# Shaping a nanobody interface against VraR

The target, response regulator protein VraR from Mobiluncus: MRIGLVDDDGMVRRLLVDTLGREPDIDIVWDVDSGEAALEAFKSGPVEILLLDLQMPGMDGIETITEFQRRDEPPLIVVVSALTTLDKVRAAFRAGVVGFFMKEDDAGLIAQSLRRALRGELVFSPKCSQVVVARLTGLAADVAEGEEDVKSHGILSERELQVVRLVAEALENKQIASELDISVATVKKHVQSIMNKLGAKNRAGIVAEAFRAGLLQ

The starting nanobody: QVQLQESGGGLVQAGGSLRLSCTASGRTFRINSVGWFRQAPGKEREFVATVQWLGGSTDYADSVKGRFTISRDNAKNTVYLQMNSLKPEDTAVYYCAAALIYLTTDPKDYNYWGQGTQVTVSS

A model of the two together, with the target as the first chain:
């Protein structure tokens, strides 16, 4: 797979180039230190995957992502960032990134996740999902019992939205069952239905798709 | 790559209805929004309606609010535009478009475009 890398931190950029470049199927076509440089490098060196840091001087990371998404053949965009907040994760997925990782994530994990992204999966760091989402999730959803597919929620039922929000808070199925006063078996059915409806392959995929869809505030 | 195919255009009398369909294929996991745009002869392409691919949030141009409804069938990878109370000024080529970003009305944000379907509303 052909990869371009954008990070203003020369040490981090060099470490990622060295560690990912050891993978036999990864070719780092270019590495640059700004969004502007990345847009220019892409013209003569198209890549399948763009690895991007959100924290850059000059053109910011979200703006850079948005400019790439306006190309005729945009790359798959994956964030690798030192800092993670709910707002940054939400903004990144709303800008159409297919993955989000922390810089301290294992390079082997990142490499395997990039292979999954090429196969059509959204990918999301386990470290990112547990720490960031649990701190910032709102349970103050205005929910009416028995309402289905209300307003901007699309394909999920109101009960399924409740389950999505509790999954995003990193609750286990037993805790979700207790919170909603239903069986663990029923929670498992809801999680499976949600994954099918969102096209998610796992619980991290549920969170990623929910942010992308605007289902998590 | 994403491919879009429109259908459902035609000739209809003023006050009538049509339903347009747009079917997506290819790397559809990338799609975040699907919208409809239209272009009348001698005019620029204008926004009509958009829907967020999974979440179902919508936005409409003021000129079509209350008359047009955009919806999605996830199982068929298809977006519909139900057009009711049609007027002669709705006559245009209607284009389906897909964007990689959340719910946008700016045509510059749409990467993939269908070939268009003609809608003609007679007096």
């Amino acid at each position: 797979m052909r990869i371009g890398l954008v990070d203003d931190d020369g040490m981090v950029r060099r470490l990622l180039v060295d560690t990912l470049g050891r993978e036999p199927d990864i070719d780092i076509v270019w590495d640059v230190d700004s969004g502007e440089a990345a847009l220019e490098a892409f013209k003569s060196g198209p890549v399948e995957i763009l690895l991007l840091d959100l924290q850059m001087p000059g053109m910011d990371g979200i703006e850079t992502i948005t400019e790439f998404q306006r190309r005729d053949e945009p790359p798959l965009i994956v964030v690798v960032s030192a800092l993670t907040t709910l707002d940054k994760v939400r903004a990144a997925f709303r800008a159409g990134v297919v993955g989000f990782f922390m810089k301290e994530d294992d390079a082997g994990l990142i490499a395997q996740s990039l292979r999954r992204a090429l196969r059509g999966e959204l990918v999301f760091s386990p470290k990112c999902s547990q720490v960031v989402v649990a701190r910032l999730t709102g349970l103050a959803a205005d929910v009416a019992e028995g309402e289905e597919d209300v307003k901007s929620h699309g394909i999920l039922s109101e009960r399924e939205l409740q389950v999505v929000r509790l999954v995003a808070e990193a609750l286990e199925n037993k805790q979700i069952a207790s919170e909603l006063d239903i069986s663990v078996a029923t929670v498992k059915k809801h999680v499976q239905s949600i994954m099918n409806k969102l096209g998610a392959k796992n619980r991290a995929g549920i969170v990623a798709e929910a942010f992308r869809a605007g289902l998590l505030q | 790559q994403v491919q879009l195919q429109e259908s459902g255009g035609g000739l209809v009398q003023a006050g009538g209805s049509l339903r347009l369909s747009c079917t997506a294929s290819g790397r559809t996991f990338r799609i975040n929004s699907v919208g409809w745009f239209r272009q009348a002869p001698g005019k620029e392409r204008e926004f009509v309606a958009t829907v967020q691919w999974l979440g179902g949030s919508t936005d409409y141009a003021d000129s079509v609010k209350g008359r047009f409804t955009i919806s999605r069938d996830n199982a068929k990878n298809t977006v519909y535009l139900q057009m009711n109370s049609l007027k002669p000024e709705d006559t245009a080529v209607y284009y389906c478009a897909a964007a990689l970003i959340y719910l946008t009305t700016d045509p510059k944000d749409y990467n993939y475009w269908g070939q268009g379907t003609q809608v003609t509303v007679s007096s």

The site included the target's stretch from Gln69 to Leu76, a helix carrying Arg94 and Ala95, a loop at Gly154 and Ile155, and the segment from Glu209 to Leu215. All three of the binder's CDR loops reached it. Numbering is sequential along each chain and follows no antibody scheme.

All structures and effects on binding were a prediction model's informed guesses, and none was measured. Each trial made two substitutions in the working design, meaning the best binder so far, and was compared with it.

## The three loops across the site

In trial 1, once Phe29 to Tyr and Leu54 to Ile were introduced, the predicted interaction weakened. Tyr29 kept the contacts of Phe29, but Ile54 rested on target Ala213, whereas leucine had reached target Ile155 and Leu198. Giving up that hydrophobic packing may have been the cost.

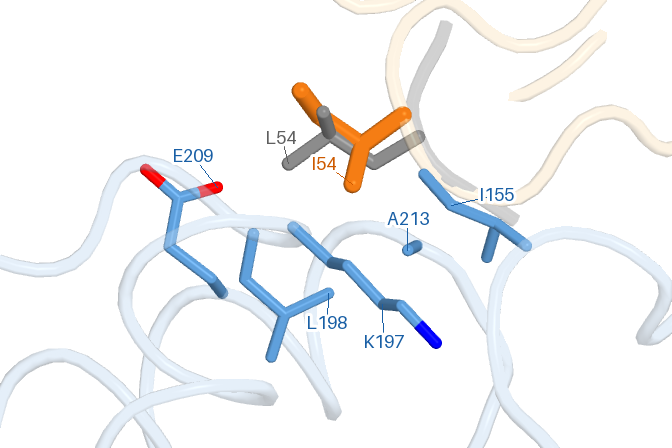
Leu54 to Ile near target Ile155, Leu198 and Ala213, with the old side chain gray, the new one orange and target residues blue. Each close-up shows one of several predicted models, with close polar atoms joined by dashes; some don't hold up in repeat predictions, and the text doesn't count them.

In trial 2, the binder carrying Leu100 to Tyr and Asp106 to Tyr underperformed the working design in predicted binding. Tyr100 lay against target Gln69 and Pro74 as leucine had, and Tyr106 found no lasting partner. Binder Arg30 gained a hydrogen bond to target Gln69, but the binder's backbone lost bonds to target Arg212 and Gly154, which perhaps mattered more.

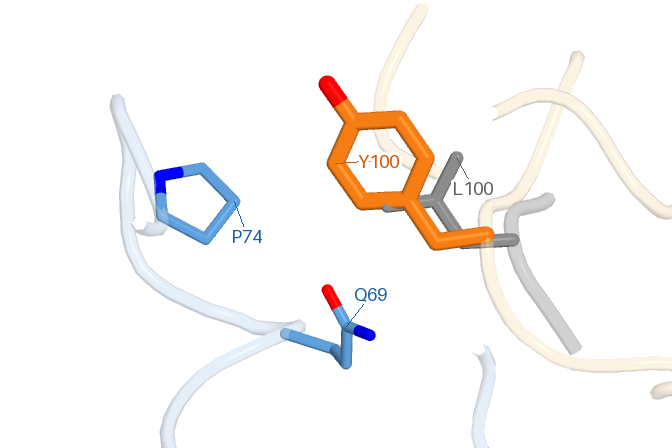
Leu100 to Tyr beside target Gln69 and Pro74.

Trial 3 predicted that, should Ile31 to Asp and Ile101 to Phe be made, recognition would deteriorate sharply. The backbone of Ile31 had bonded to target Arg212, and Ile101 had fitted against target Gln69 and Ala95. The variant could not be placed reliably, so contacts could not explain the decline.

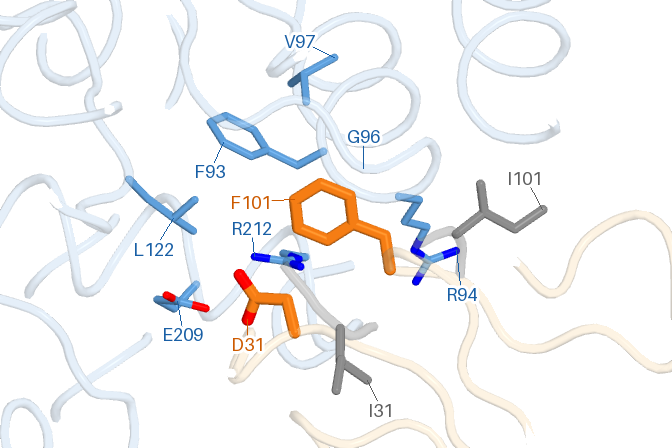
Ile101 to Phe and Ile31 to Asp, laid onto the earlier design's pose, near target Arg94 and Arg212.

Under trial 4's Leu54 to Ile and Ile101 to Ala, the modelled interaction was strongly disfavoured, and no dependable pose emerged. Ile54 had accompanied a smaller loss in trial 1, which suggested, without isolating it, that shortening Ile101 removed useful packing.

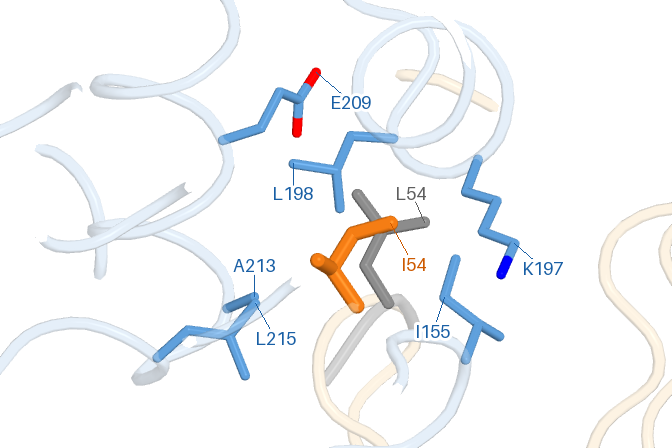
Leu54 to Ile, laid onto the earlier design's pose, near target Ile155, Leu198 and Ala213.

Once Phe29 to Leu and Ser57 to Arg were introduced in trial 5, predicted binding weakened greatly. Phe29 had rested on target Gly120, while Ser57 had only grazed target Ser152. The new pose was too uncertain to show whether the lost ring or the added charge was responsible.

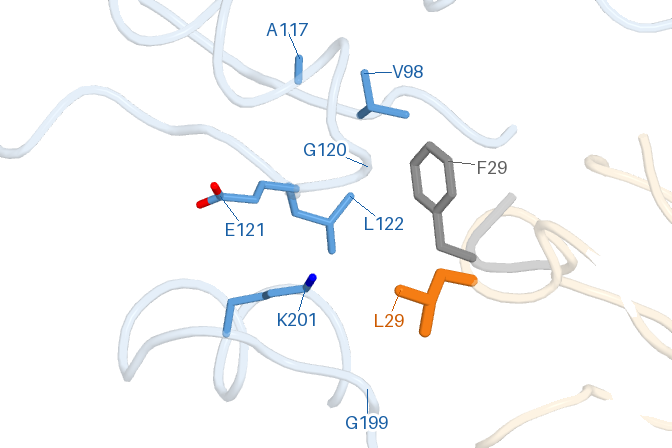
Phe29 to Leu near target Val98, Gly120 and Leu122.

In trial 6, the binder with Phe29 to Tyr and Ser57 to Ile fell behind the working design in computed binding. Tyr29 added a hydrogen bond to the backbone of target Ala117, and Ile57 made only glancing contacts. Meanwhile binder Gly55 and Asn74 let go of target Gly154 and Ile155, possibly outweighing the new bond.

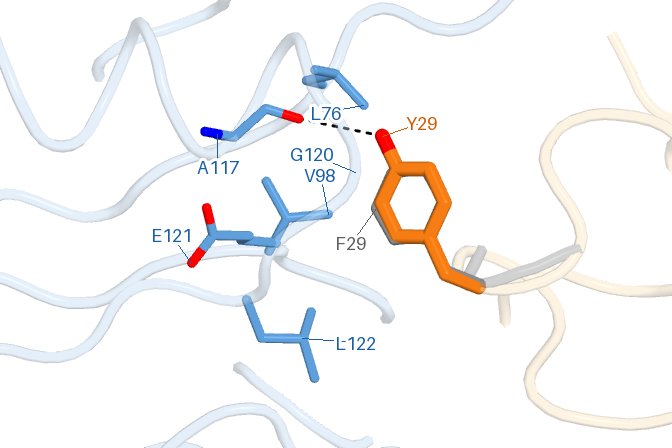
Phe29 to Tyr near target Ala117 and Gly120.

Were Gln52 to Ser and Tyr102 to Leu made, trial 7 predicted, recognition would continue about unaltered. Both smaller side chains drew back from target Ala213, but Leu102 kept the backbone hydrogen bond and packing with target Arg94. New bonds from binder Arg30 and Asn32 to target Gln69 and Arg212 may have offset the losses. The starting nanobody remained the working design.

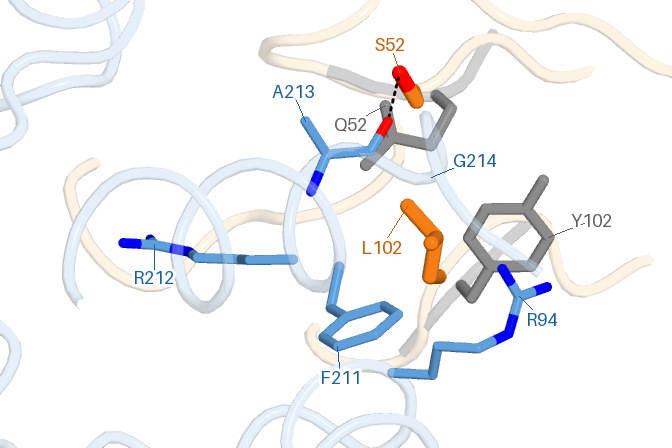
Tyr102 to Leu and Gln52 to Ser near target Arg94, Ala213 and Gly214.

## The edge of CDR2, alongside CDR3

Under trial 8's Ser57 to Asp and Asp106 to Tyr, the predicted interaction was favoured, and both entered the working design. Asp57 brushed target Gly214 in place of Ser152, while position 106 lost its faint contact with target Arg70. Binder Arg30 bonded to target Gln69, and binder Lys108 approached the similarly charged target Arg70. Both changes had also appeared in trial 2, so they did not explain the gain.

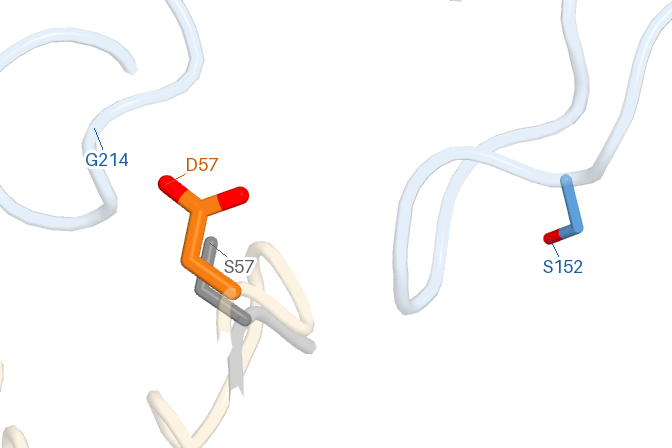
Ser57 to Asp near target Ser152 and Gly214.

Once Gly55 to Leu and Asp57 to Arg were introduced in trial 9, the modelled interaction weakened greatly. Leu55 pressed against target Ile155, Ala213 and Leu215 but lacked glycine's backbone bond to target Gly154. Arg57 met target His153 and lay near the positive target Arg94. Crowding and charge repulsion were both plausible causes.

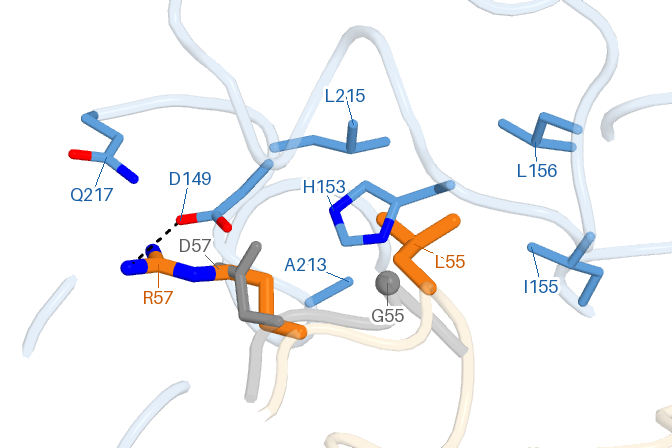
Gly55 to Leu and Asp57 to Arg near target His153, Ile155, Ala213 and Leu215.

In trial 10, the binder carrying Gly56 to Asn and Leu100 to Ser fell far short of the working design in predicted binding. Position 56 contributed little contact before or after. Ser100 merely skimmed the surface where leucine had covered target Gln69 and Pro74, suggesting that this patch needed a larger side chain. Binder Leu54 also lost its backbone bond to target Ile155 and its packing against target Leu198.

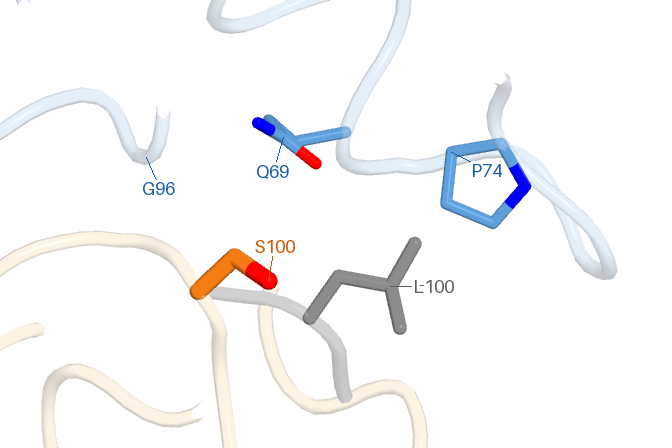
Leu100 to Ser near target Gln69, Pro74 and Gly96.

## CDR3 and its partner loops, from target Arg94 to Pro74

Trial 11 predicted that, should Leu54 to Asn and Tyr102 to Lys be made, recognition would deteriorate severely. Leu54 had nestled among target Ile155, Leu198 and Glu209, and Tyr102 had lain along target Arg94. No trustworthy pose was obtained, so lost packing and repulsion between lysine and arginine remained conjectures.

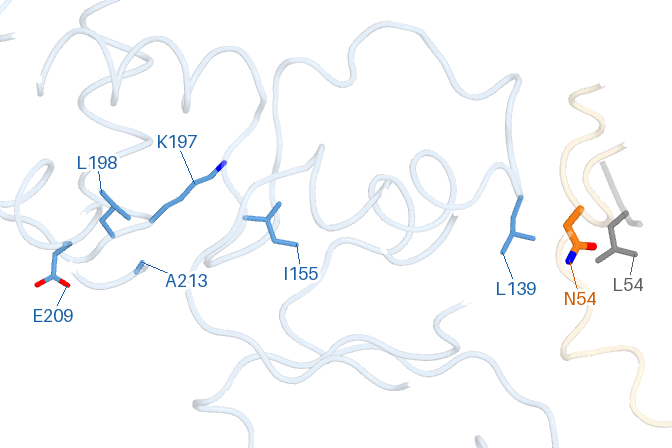
Leu54 to Asn near target Ile155, Leu198 and Glu209.

Under trial 12's Asn32 to Val and Tyr102 to Arg, the computed interaction was strongly disfavoured. Val32 touched target Ala95 but could not supply asparagine's hydrogen bond to the backbone of target Arg212. Arg102 lost tyrosine's backbone bond and packing with target Arg94, and the binder shifted. As with lysine, a positive charge here may have been repelled.

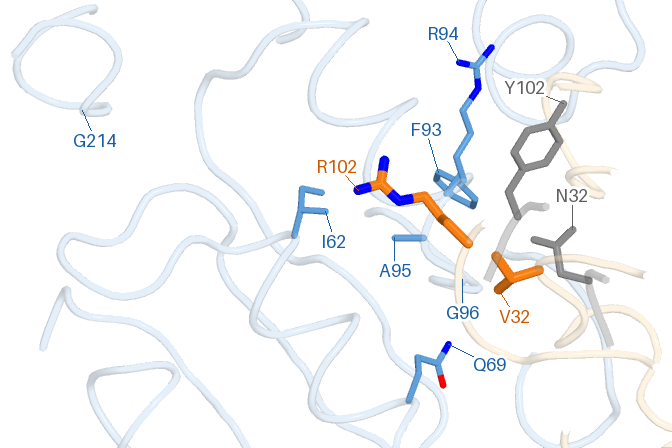
Tyr102 to Arg and Asn32 to Val near target Arg94, Ala95 and Gly214.

Once Asn32 to Tyr and Leu100 to Ile were introduced in trial 13, predicted binding weakened sharply. The pair replaced the amide that bonded to target Arg212 and reshaped the side chain on target Gln69 and Pro74. Without a reliable pose, neither could be singled out.

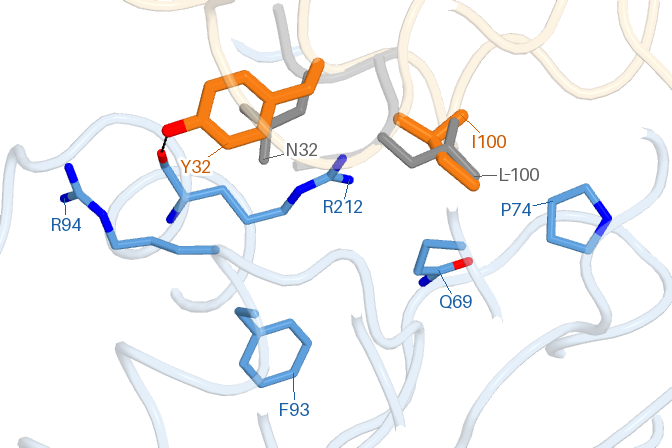
Leu100 to Ile and Asn32 to Tyr near target Gln69, Pro74 and Arg212.

In trial 14, the binder carrying Gly55 to Ser and Leu100 to Tyr outperformed the working design in predicted binding and replaced it. Ser55 preserved the backbone bond to target Gly154, added a hydrogen bond to the backbone of target Ala213 and leaned on target Leu215. Tyr100 kept leucine's partners, target Gln69 and Pro74. Aromatic rings often stack well on proline, but Tyr100 had also been part of trial 2's loss, so its own contribution was unclear.

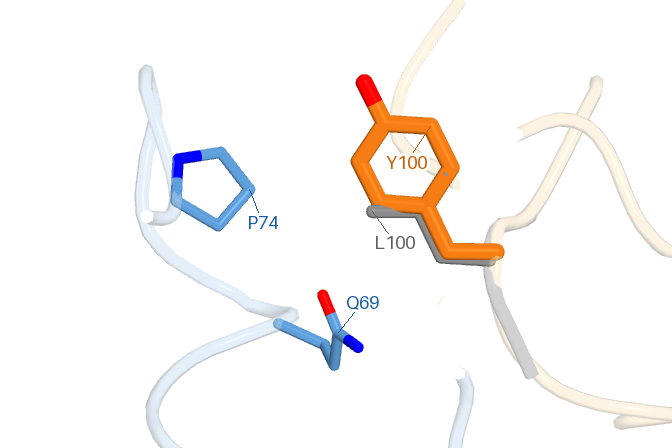
Leu100 to Tyr against target Gln69 and Pro74.

## CDR1, from target Pro74 to Arg212

Were Arg27 to Met and Arg30 to Trp made, trial 15 predicted, recognition would deteriorate greatly. Arg27 had scarcely reached target Leu118, whereas Arg30 had bonded to target Gln69 and the backbones of target Pro74 and Pro75. Tryptophan cannot donate hydrogen bonds so widely, making it the likelier cause, although the variant's pose was unresolved.

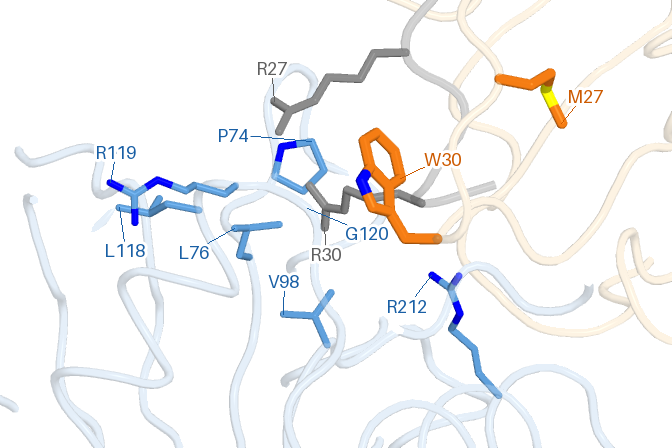
Arg30 to Trp and Arg27 to Met, laid onto the earlier design's pose, near target Pro74, Leu76 and Leu118.

Under trial 16's Asn32 to Gly and Ser55 to Leu, the modelled interaction was heavily disfavoured, with no credible placement of the binder. The old side chains had bonded to the target backbone at Arg212 and Ala213. Neither replacement offered a polar side chain, and leucine may again have been too bulky.

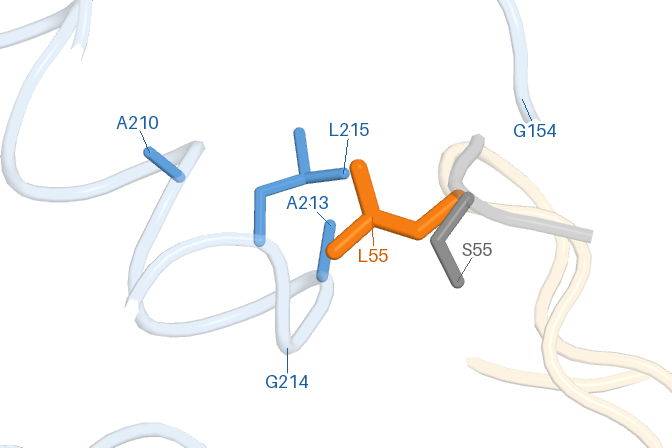
Ser55 to Leu, laid onto the earlier design's pose, near target Gly154, Ala213 and Leu215.

## CDR2 beside target Glu209 and Ala213

Once Leu54 to Gln and Tyr102 to Trp were introduced in trial 17, the predicted interaction weakened. Trp102 reproduced tyrosine's contacts. Gln54, however, left target Ile155 and Glu209 to lie on target Arg212 and Ala213, and binder Ser55 and Asn32 lost their bonds to target Gly154 and Arg212. This suggested a less well seated CDR2.

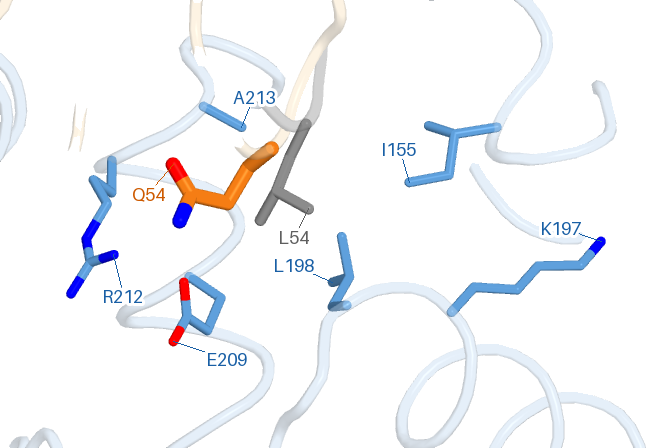
Leu54 to Gln near target Ile155, Glu209, Arg212 and Ala213.

In trial 18, the binder carrying Leu54 to Thr and Ser55 to Ala surpassed the working design in predicted binding, and both substitutions were kept. Thr54 gave up target Ile155 but fitted against target Leu198, Glu209 and Ala213, with a hydrogen bond to Glu209. Ala55 lost serine's hydrogen bonds yet stayed against target Leu215. Threonine's methyl and hydroxyl groups may have suited this partly hydrophobic, partly acidic patch, though the gain belonged to the pair.

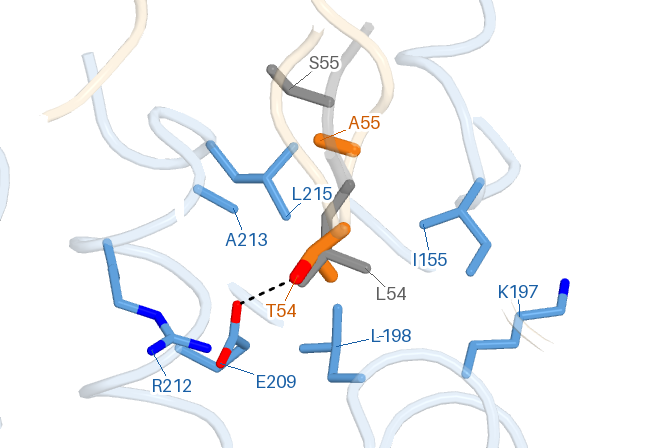
Leu54 to Thr and Ser55 to Ala near target Leu198, Glu209, Ala213 and Leu215.

## The whole interface

The best design overall came from trial 18: QVQLQESGGGLVQAGGSLRLSCTASGRTFRINSVGWFRQAPGKEREFVATVQWTAGDTDYADSVKGRFTISRDNAKNTVYLQMNSLKPEDTAVYYCAAAYIYLTTYPKDYNYWGQGTQVTVSS

It carried Leu54 to Thr, Gly55 to Ala, Ser57 to Asp, Leu100 to Tyr and Asp106 to Tyr. Its predicted binding was far better than that of the starting nanobody, and its interface was modelled with confidence.

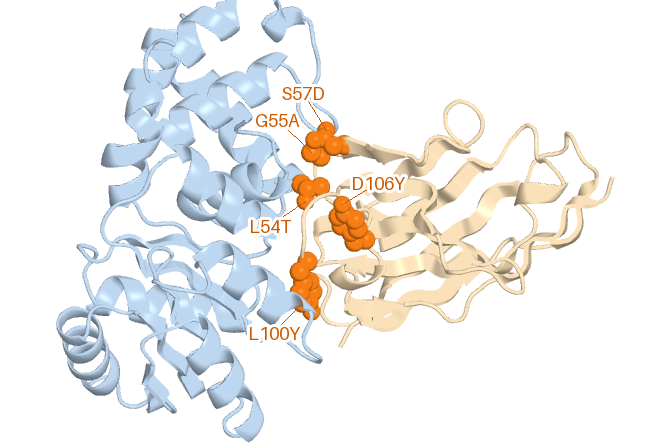
The final complex, with the target pale blue, the binder pale orange and side chains that differ from the start as orange spheres.

Because substitutions came in pairs, the preferences at single positions were inferences. In the binder's CDR1, the predictions favoured keeping Phe29 on target Leu76 and Gly120, along with the hydrogen bond donors Arg30 and Asn32 facing the target's backbone. In CDR2 they favoured a compact threonine at 54 bonding to target Glu209, a small alanine or serine at 55 beside target Leu215, and aspartate at 57.

In CDR3 they favoured tyrosine or leucine at 100 over target Gln69 and Pro74, isoleucine at 101 against target Ala95, and an uncharged residue at 102 along target Arg94, where tyrosine served and leucine appeared tolerable. Binder Asp109 formed a salt bridge with target Arg70 in both the starting and final designs, but was never varied.

The predictions argued against positive charge at binder positions 57 and 102, bulky leucine at 55, amide side chains or isoleucine at 54, serine or isoleucine at 100, and the replacements tried for Phe29, Arg30, Asn32 and Ile101.